# A nanobody against a bacterial thioesterase domain-containing protein

Target sequence: MRKFELKRSDFSYSYKVATRWKDMDSYGHVNNATYLTYFEDARITMIKKWKLKEKSLIVASIKVDYLAQIKHPSSLEVCAKVSRVGGSSFDVLSYIFEEGGDKPVAVSTIVVVCFDYERQRPVRVFPQILEEVKE

Starting nanobody: QVQLQESGGGLVQPGGSLRLSCAASGRISSNDRMSWFRQAPGKEREFVATADTKFGTIFYADSVQGRFTVSRDNAKNTVYLQMNSLKPEDTAVYYCAIFVFYSSDRFRKYWGQGTQVTVSS

Predicted complex (target, then binder):
Amino acid sequence: MRKFELKRSDFSYSYKVATRWKDMDSYGHVNNATYLTYFEDARITMIKKWKLKEKSLIVASIKVDYLAQIKHPSSLEVCAKVSRVGGSSFDVLSYIFEEGGDKPVAVSTIVVVCFDYERQRPVRVFPQILEEVKE
Amino acid sequence: QVQLQESGGGLVQPGGSLRLSCAASGRISSNDRMSWFRQAPGKEREFVATADTKFGTIFYADSVQGRFTVSRDNAKNTVYLQMNSLKPEDTAVYYCAIFVFYSSDRFRKYWGQGTQVTVSS
């Protein structure tokens, strides 16, 4: 069964990250928790382009599929896009590629909720996000 | 198919006011989203305002908060943008957009042709 077949060109955003020695765990590979920081950097840069009000988004869930181990040093490319839009939530799909590789080493889906912090309730997905999604 | 017709653009001095209108025709549901975007020369299109009266969500970009007011007349399928205290940086082509949902996660975007707003000293 073939999974995770998207290419770099299928994503709207791409961000480069270099690993650091301290990213590795005692087994000599990048710590699983550190992958989340790579995904977050890409996501934050993507979201900044929408110019939303501060405190307008809440992360509801994160799923990560770890497909291959990463060793320092490595140059990574984190690709991201909005992959689903619901009523008050949307998904960000991200692939991490190593430089020169054509298969992802990790894949993440993060569910993000559009939120009114003053009223403490979800709101409909913001139009900036709807504009982002390709038809 | 939805058609959008914008009106109300023009030339105005700094500090002045304009009111934009956008009328939608075709099949429009109360759940469909009507919004204003703008694009200045050499810049990416940016969000301005939306009126989502069904869920009580009226939302403005920070750059226009307190100066612009959006409203929607559901009987006429029309959204309005009242622009006060206009600044030269508000100069742009203003587009009306509607997002029409035909399933929970599928929608189509419709854009008007745009109306030019120019704020010059």

The site lay mainly near the target's C-terminus, where a loop carrying V123, R124 and F126 led into a helix bearing P127, L130 and E131. Target V85 and G87 lay alongside. Residues are numbered sequentially along each chain, not by an antibody scheme.

All structures and outcomes here were computed, so each verdict reflects a predicted interface and not a measured affinity. Each step altered the best binder so far, called the current lead, and was compared with it.

## CDR1 and CDR3 at the target's loop and helix

Step 1 changed R to L at position 33, in CDR1. The variant was predicted to bind the target far better. R33 had touched target R124 and L130 and hydrogen-bonded to the V125 backbone, but its positive charge sat close to that of R124. L33 kept the packing on R124, presumably without the repulsion. Binder F55 also reached target V123, F101 reached R124, and S104 formed a backbone hydrogen bond with G87, although binder E46 lost its salt bridge to K51. This variant became the current lead.

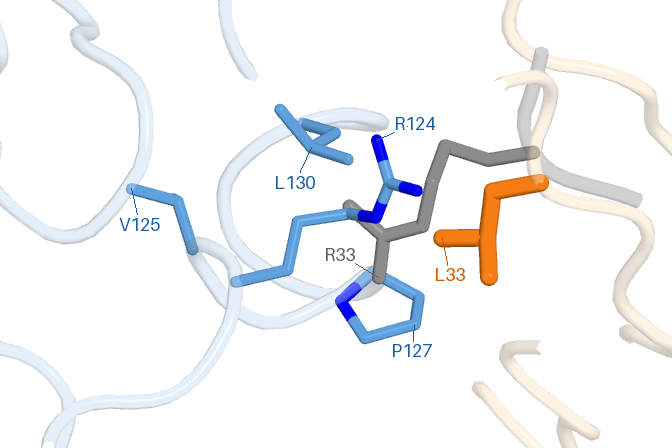
R to L at position 33, with the old side chain gray, the new one orange, and target R124, V125, P127 and L130 blue. Only one of the repeated predictions is pictured each time, with dashes for its possible hydrogen bonds; only those that persist from model to model count as bonds in the text.

Step 2 combined F to R at position 99 with S to T at position 104, both in CDR3. In predicted binding, the current lead held a large advantage. R99 traded packing on target E131 for a salt bridge, and T104 added backbone hydrogen bonding to target S88. However, the pose shifted, and the binder's framework lost contacts with the target helix. This step alone could not apportion the loss between the substitutions.

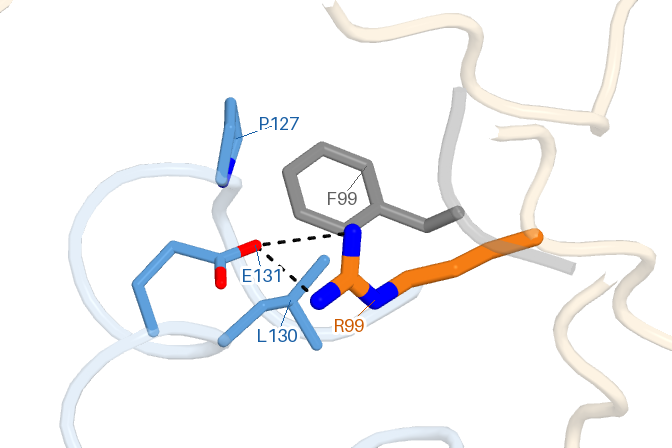
F to R at position 99, beside target P127, L130 and E131.

Step 3 changed L to V at position 33. Under this variant, the modelled interaction was disfavoured. V33 still rested against target R124, and binder N31 gained a hydrogen bond to that residue, so the contacts did not explain the decline. The shorter valine may have filled the space less well.

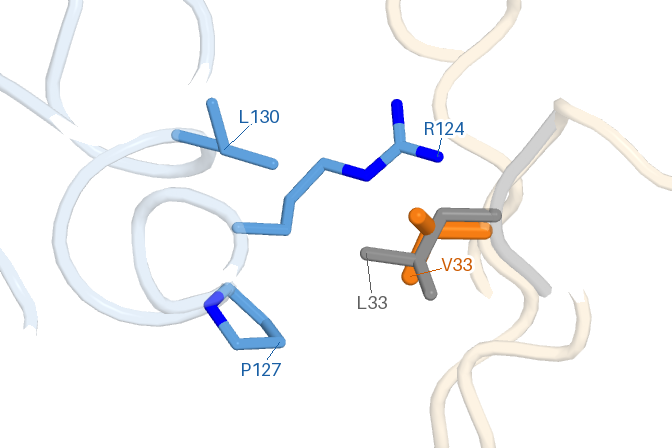
L to V at position 33, near target R124, P127 and L130.

In step 4, upon substitution of L to E at position 33, the complex was predicted to form far less readily. E33 made a salt bridge with target R124, but binder F101 lost its packing on R124 and S104 its bond to target G87. The cost of stripping water from a carboxylate may have outweighed the attraction between opposite charges.

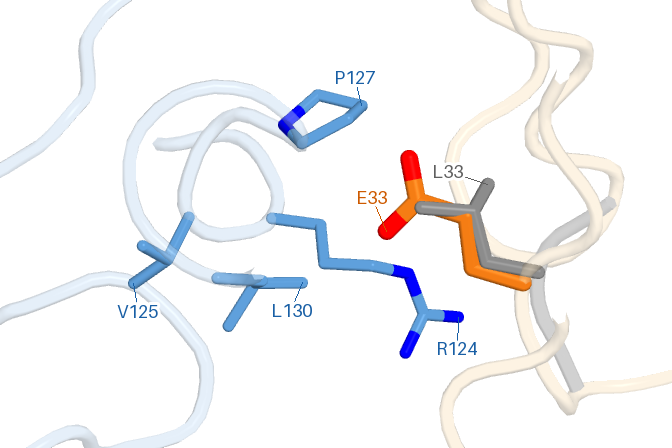
L to E at position 33, with target R124, V125, P127 and L130.

Step 5 made the F to R substitution at position 99 alone. In summary, the prediction was a large setback. R99 again paired with target E131 and the pose again moved. Framework R45 lost its own salt bridge to E131, while F37 and F47 lost their packing on target P127 and Q128, respectively. This substitution was thus enough to cause a loss like that in step 2, perhaps because the new arginine competed with R45.

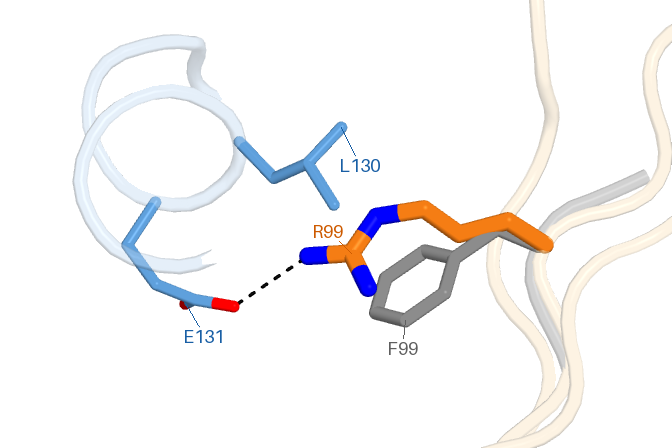
F to R at position 99 near target L130 and E131, with the old binder laid onto the new pose.

Step 6 changed L to G at position 33. The variant was predicted to bind far worse. With no side chain, G33 hardly reached target R124, and binder F101 also left that residue. New packing by F99 on target P127 and F101 on V85 did not compensate. Together, the variants at position 33 suggested a need for both nonpolar character and sufficient bulk.

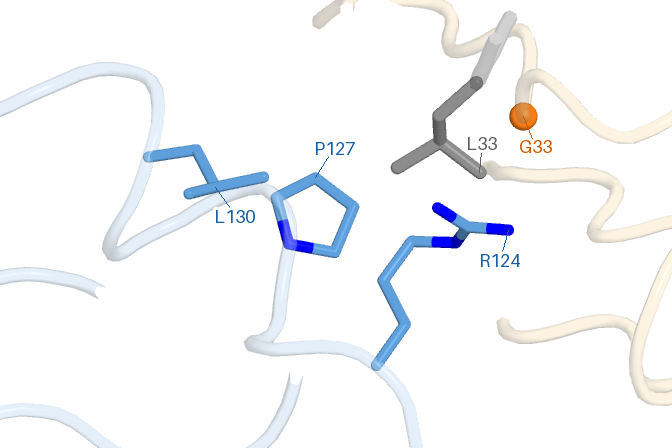
L to G at position 33, near target R124, P127 and L130.

Step 7 set F to Y at position 107, in CDR3, against the current lead, and predicted binding was about tied. Y107 preserved the ring's contacts with target V85 and L130 and added a hydrogen bond to the L130 backbone, while binder E46 regained target K51. A new hydrogen bond often just replaces one to water, which may explain the lack of gain. F107 was retained.

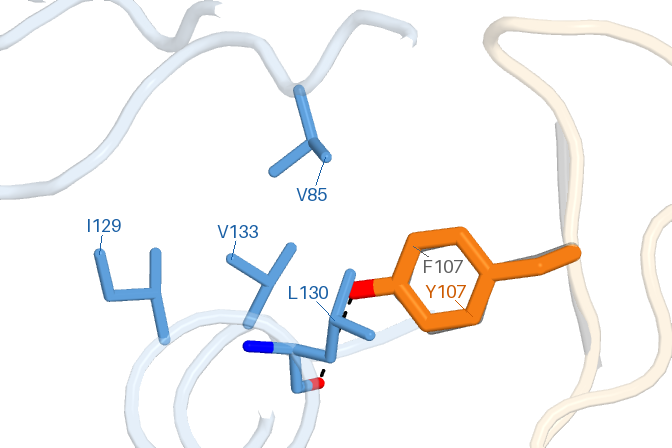
F to Y at position 107, among target V85, I129, L130 and V133.

## CDR2 and the surroundings of target R124

Step 8 paired G to N at position 56 with F to L at position 59, both in CDR2. Under this variant, the modelled interaction was favoured. G56 had only grazed target R119 and R121, whereas N56 made a backbone hydrogen bond to R119. L59 stayed on target F126 but gave up V123, against which binder T57 now packed. The loop may have seated better, though neither substitution could be credited separately. Both joined L33 in the current lead.

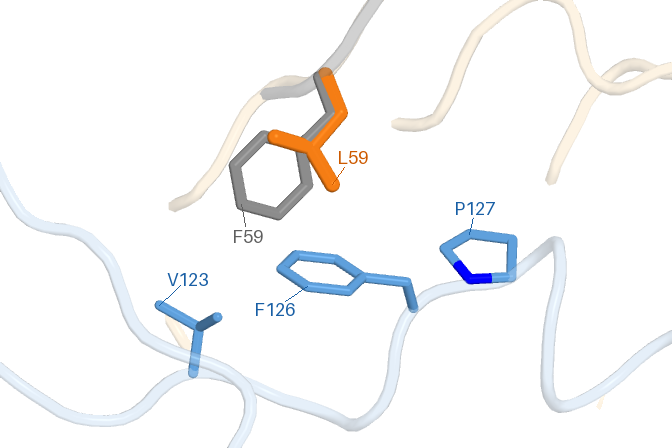
F to L at position 59, beside target V123, F126 and P127.

In step 9, upon substitution of L to R at position 33 and F to Y at position 101, in CDR3, the complex was predicted to form far less readily. R33 recovered its original contacts, again placing like charge beside target R124, and Y101 lost target L130. Binder F55 and T57 left target V123, and N56 lost its bond to R119. Step 1 made the arginine the likelier cause.

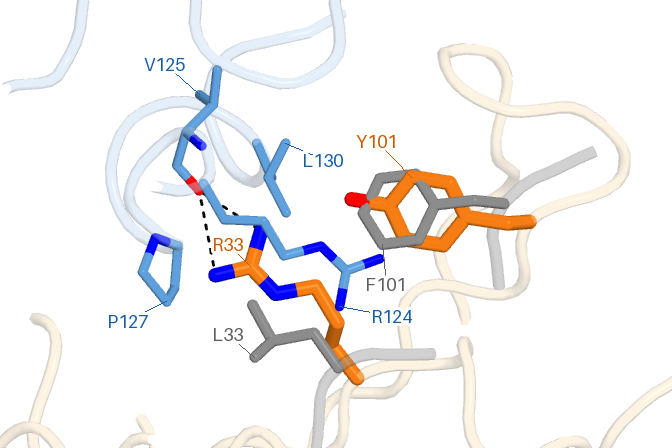
L to R at position 33 and F to Y at position 101, with target R124, V125, P127 and L130.

Step 10 changed T to D at position 57, in CDR2. The computed result was a setback. T57 had leaned on target V123, whereas D57 formed a salt bridge with target R121 and lay near the negatively charged target D116. Repulsion and lost packing probably cost more than the ion pair returned.

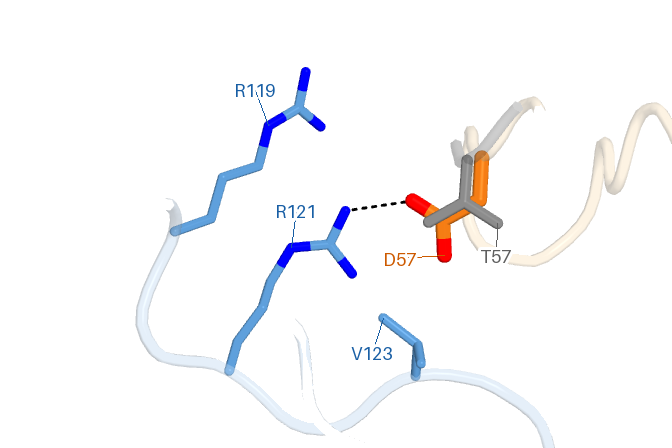
T to D at position 57, near target R119, R121 and V123.

Step 11 changed D to E at position 52, also in CDR2. The variant was predicted to bind far worse. D52 had both packed against target R124 and formed a salt bridge with it. The variant could not be placed reliably, leaving its contacts unknown, but the extra methylene may have spoiled a closely fitted charge pair.

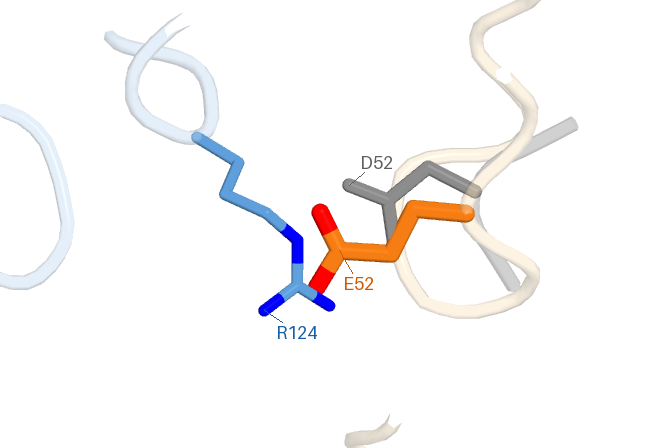
D to E at position 52 beside target R124, with the variant laid onto the earlier design's pose.

## Along the target's helix and C-terminus

Step 12 combined R to Y at position 108 with K to N at position 109, in CDR3. The predicted advantage went to the current lead by a wide margin. Either residue at position 108 only brushed target E135. K109, however, had hydrogen-bonded to the backbone of target L130, E131 and V133 and engaged E135, whereas N109 held no lasting contact. Binder S104 and F107 also lost target G87 and V85, respectively. Removal of the long lysine was the likelier cause, although it was not tested alone.

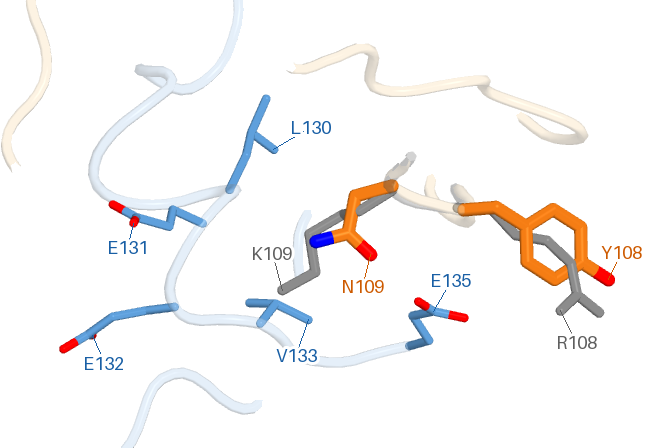
R to Y at position 108 and K to N at position 109, with target L130, E131, E132, V133 and E135.

Step 13 changed S to H at position 35, in CDR1. Under this variant, the modelled interaction was strongly disfavoured. S35 had scarcely met target P127. H35 packed against it, but binder T50 lost that same proline, and D52 lost both its packing and its salt bridge with target R124. The larger ring seemed to make its contact by crowding out its neighbours.

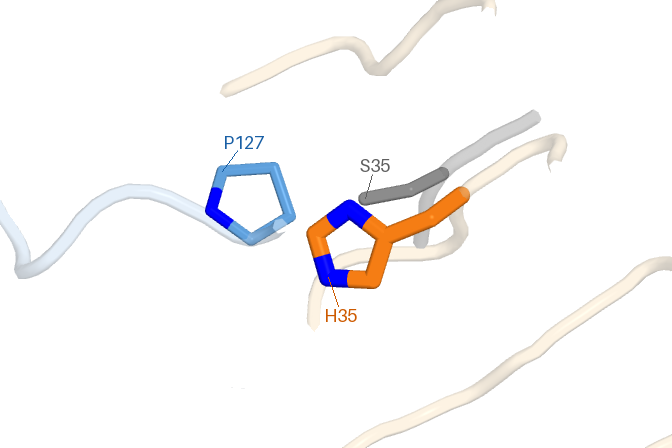
S to H at position 35, beside target P127.

## The CDR2 and CDR3 sides of the interface

In step 14, upon substitution of F to N at position 55, the complex was predicted to form less readily. F55 had lain against target V123 and R124 and made a backbone hydrogen bond to R121. N55 made only glancing contact, and neighbouring N56 and T57 lost their holds on target R119 and V123. The ring probably anchored this stretch of CDR2.

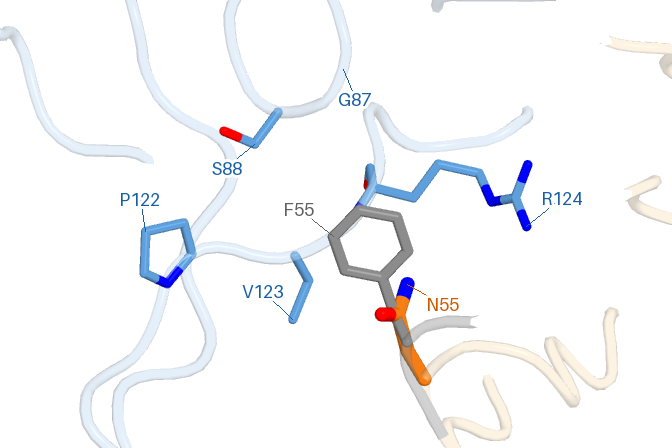
F to N at position 55, among target G87, S88, P122, V123 and R124.

Step 15 made the F to Y substitution at position 101 alone. The prediction amounted to a neutral change. Y101 kept target R124 but left L130, and binder K109 lost its bond to the L130 backbone, while framework E44 gained a salt bridge with target K49. This tolerance pointed to R33 as the main liability in step 9. The current lead kept F101.

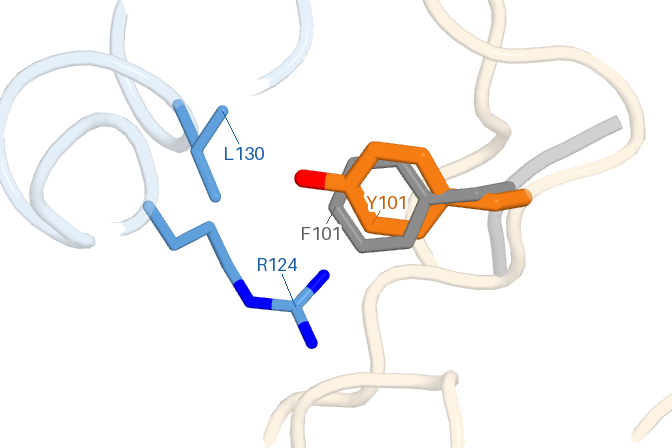
F to Y at position 101, with target R124 and L130.

Step 16 combined F to I at position 55 with F to V at position 107. The variant was predicted to bind far worse. Like asparagine, I55 only skimmed target V123 and R124, and the contacts of binder N56 and T57 disappeared again, although K54 reached R124. V107 kept target L130 but lost V85 and V133. Smaller aliphatic side chains apparently could not span the surfaces covered by the rings, though each substitution's share of the loss was unknown.

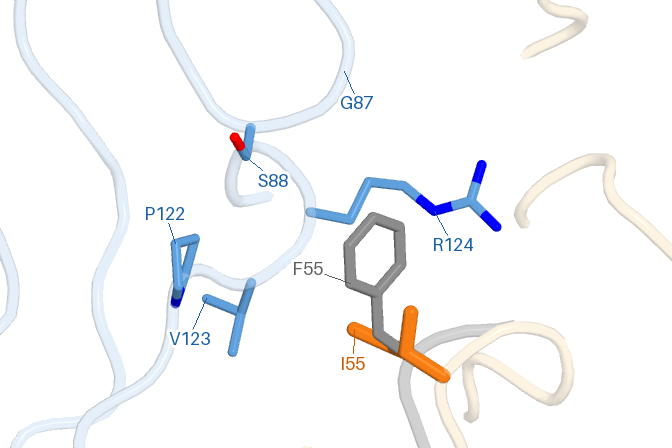
F to I at position 55, among target G87, S88, P122, V123 and R124.

Step 17 set N to D at position 56, together with D to T at position 105, against the current lead. Predicted binding came out about even. D56 kept the backbone hydrogen bond to target R119 and added one to R121, while binder K109 lost its bond to target L130. Position 105, in CDR3, remained at the fringe near target V85. Neither substitution was carried forward.

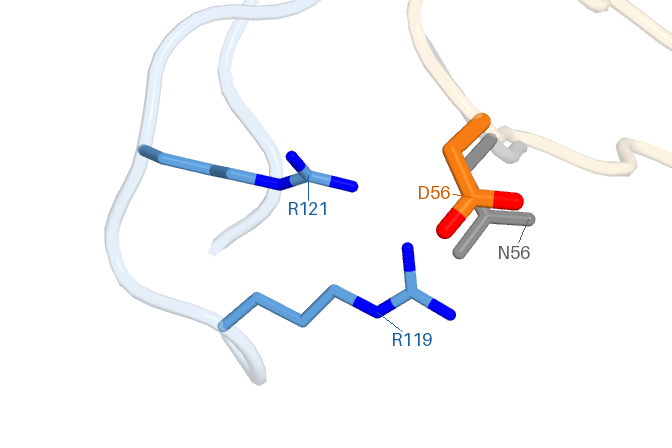
N to D at position 56, near target R119 and R121.

## The whole interface

The best design came from step 8 and carried R to L at position 33, G to N at position 56 and F to L at position 59. It was predicted to bind far better than the starting nanobody, and its interface was modelled with confidence.

Final nanobody: QVQLQESGGGLVQPGGSLRLSCAASGRISSNDLMSWFRQAPGKEREFVATADTKFNTILYADSVQGRFTVSRDNAKNTVYLQMNSLKPEDTAVYYCAIFVFYSSDRFRKYWGQGTQVTVSS

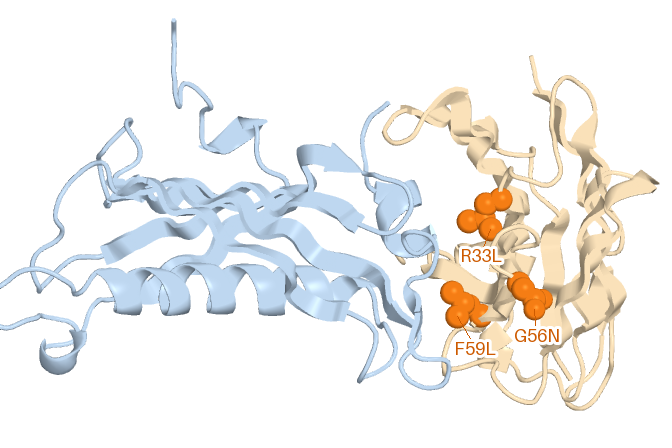
The final complex, with the target pale blue, the binder pale orange, and side chains that differ from the start as orange spheres.

The predictions favoured a binder that surrounded target R124 with hydrophobic side chains while pairing its charge with the short D52. That meant leucine at position 33, phenylalanine at 55 and either phenylalanine or tyrosine at 101. N56 and L59 were favoured as a pair, with T57 resting on target V123.

Along the target helix, the predictions favoured F99 on L130 and E131, with framework F37, R45 and F47 left in contact. The best design also had an aromatic ring at position 107, where tyrosine served about as well, and a lysine at 109 reaching the target's backbone.

The changes to avoid were a charge of either sign or a smaller residue at position 33, histidine at 35, a longer acid at 52, loss of the ring at 55, aspartate at 57 and arginine at 99. Shortening residues 107 and 109 also looked costly, though only paired substitutions tested this. In these models, a new salt bridge did not pay when it displaced existing packing.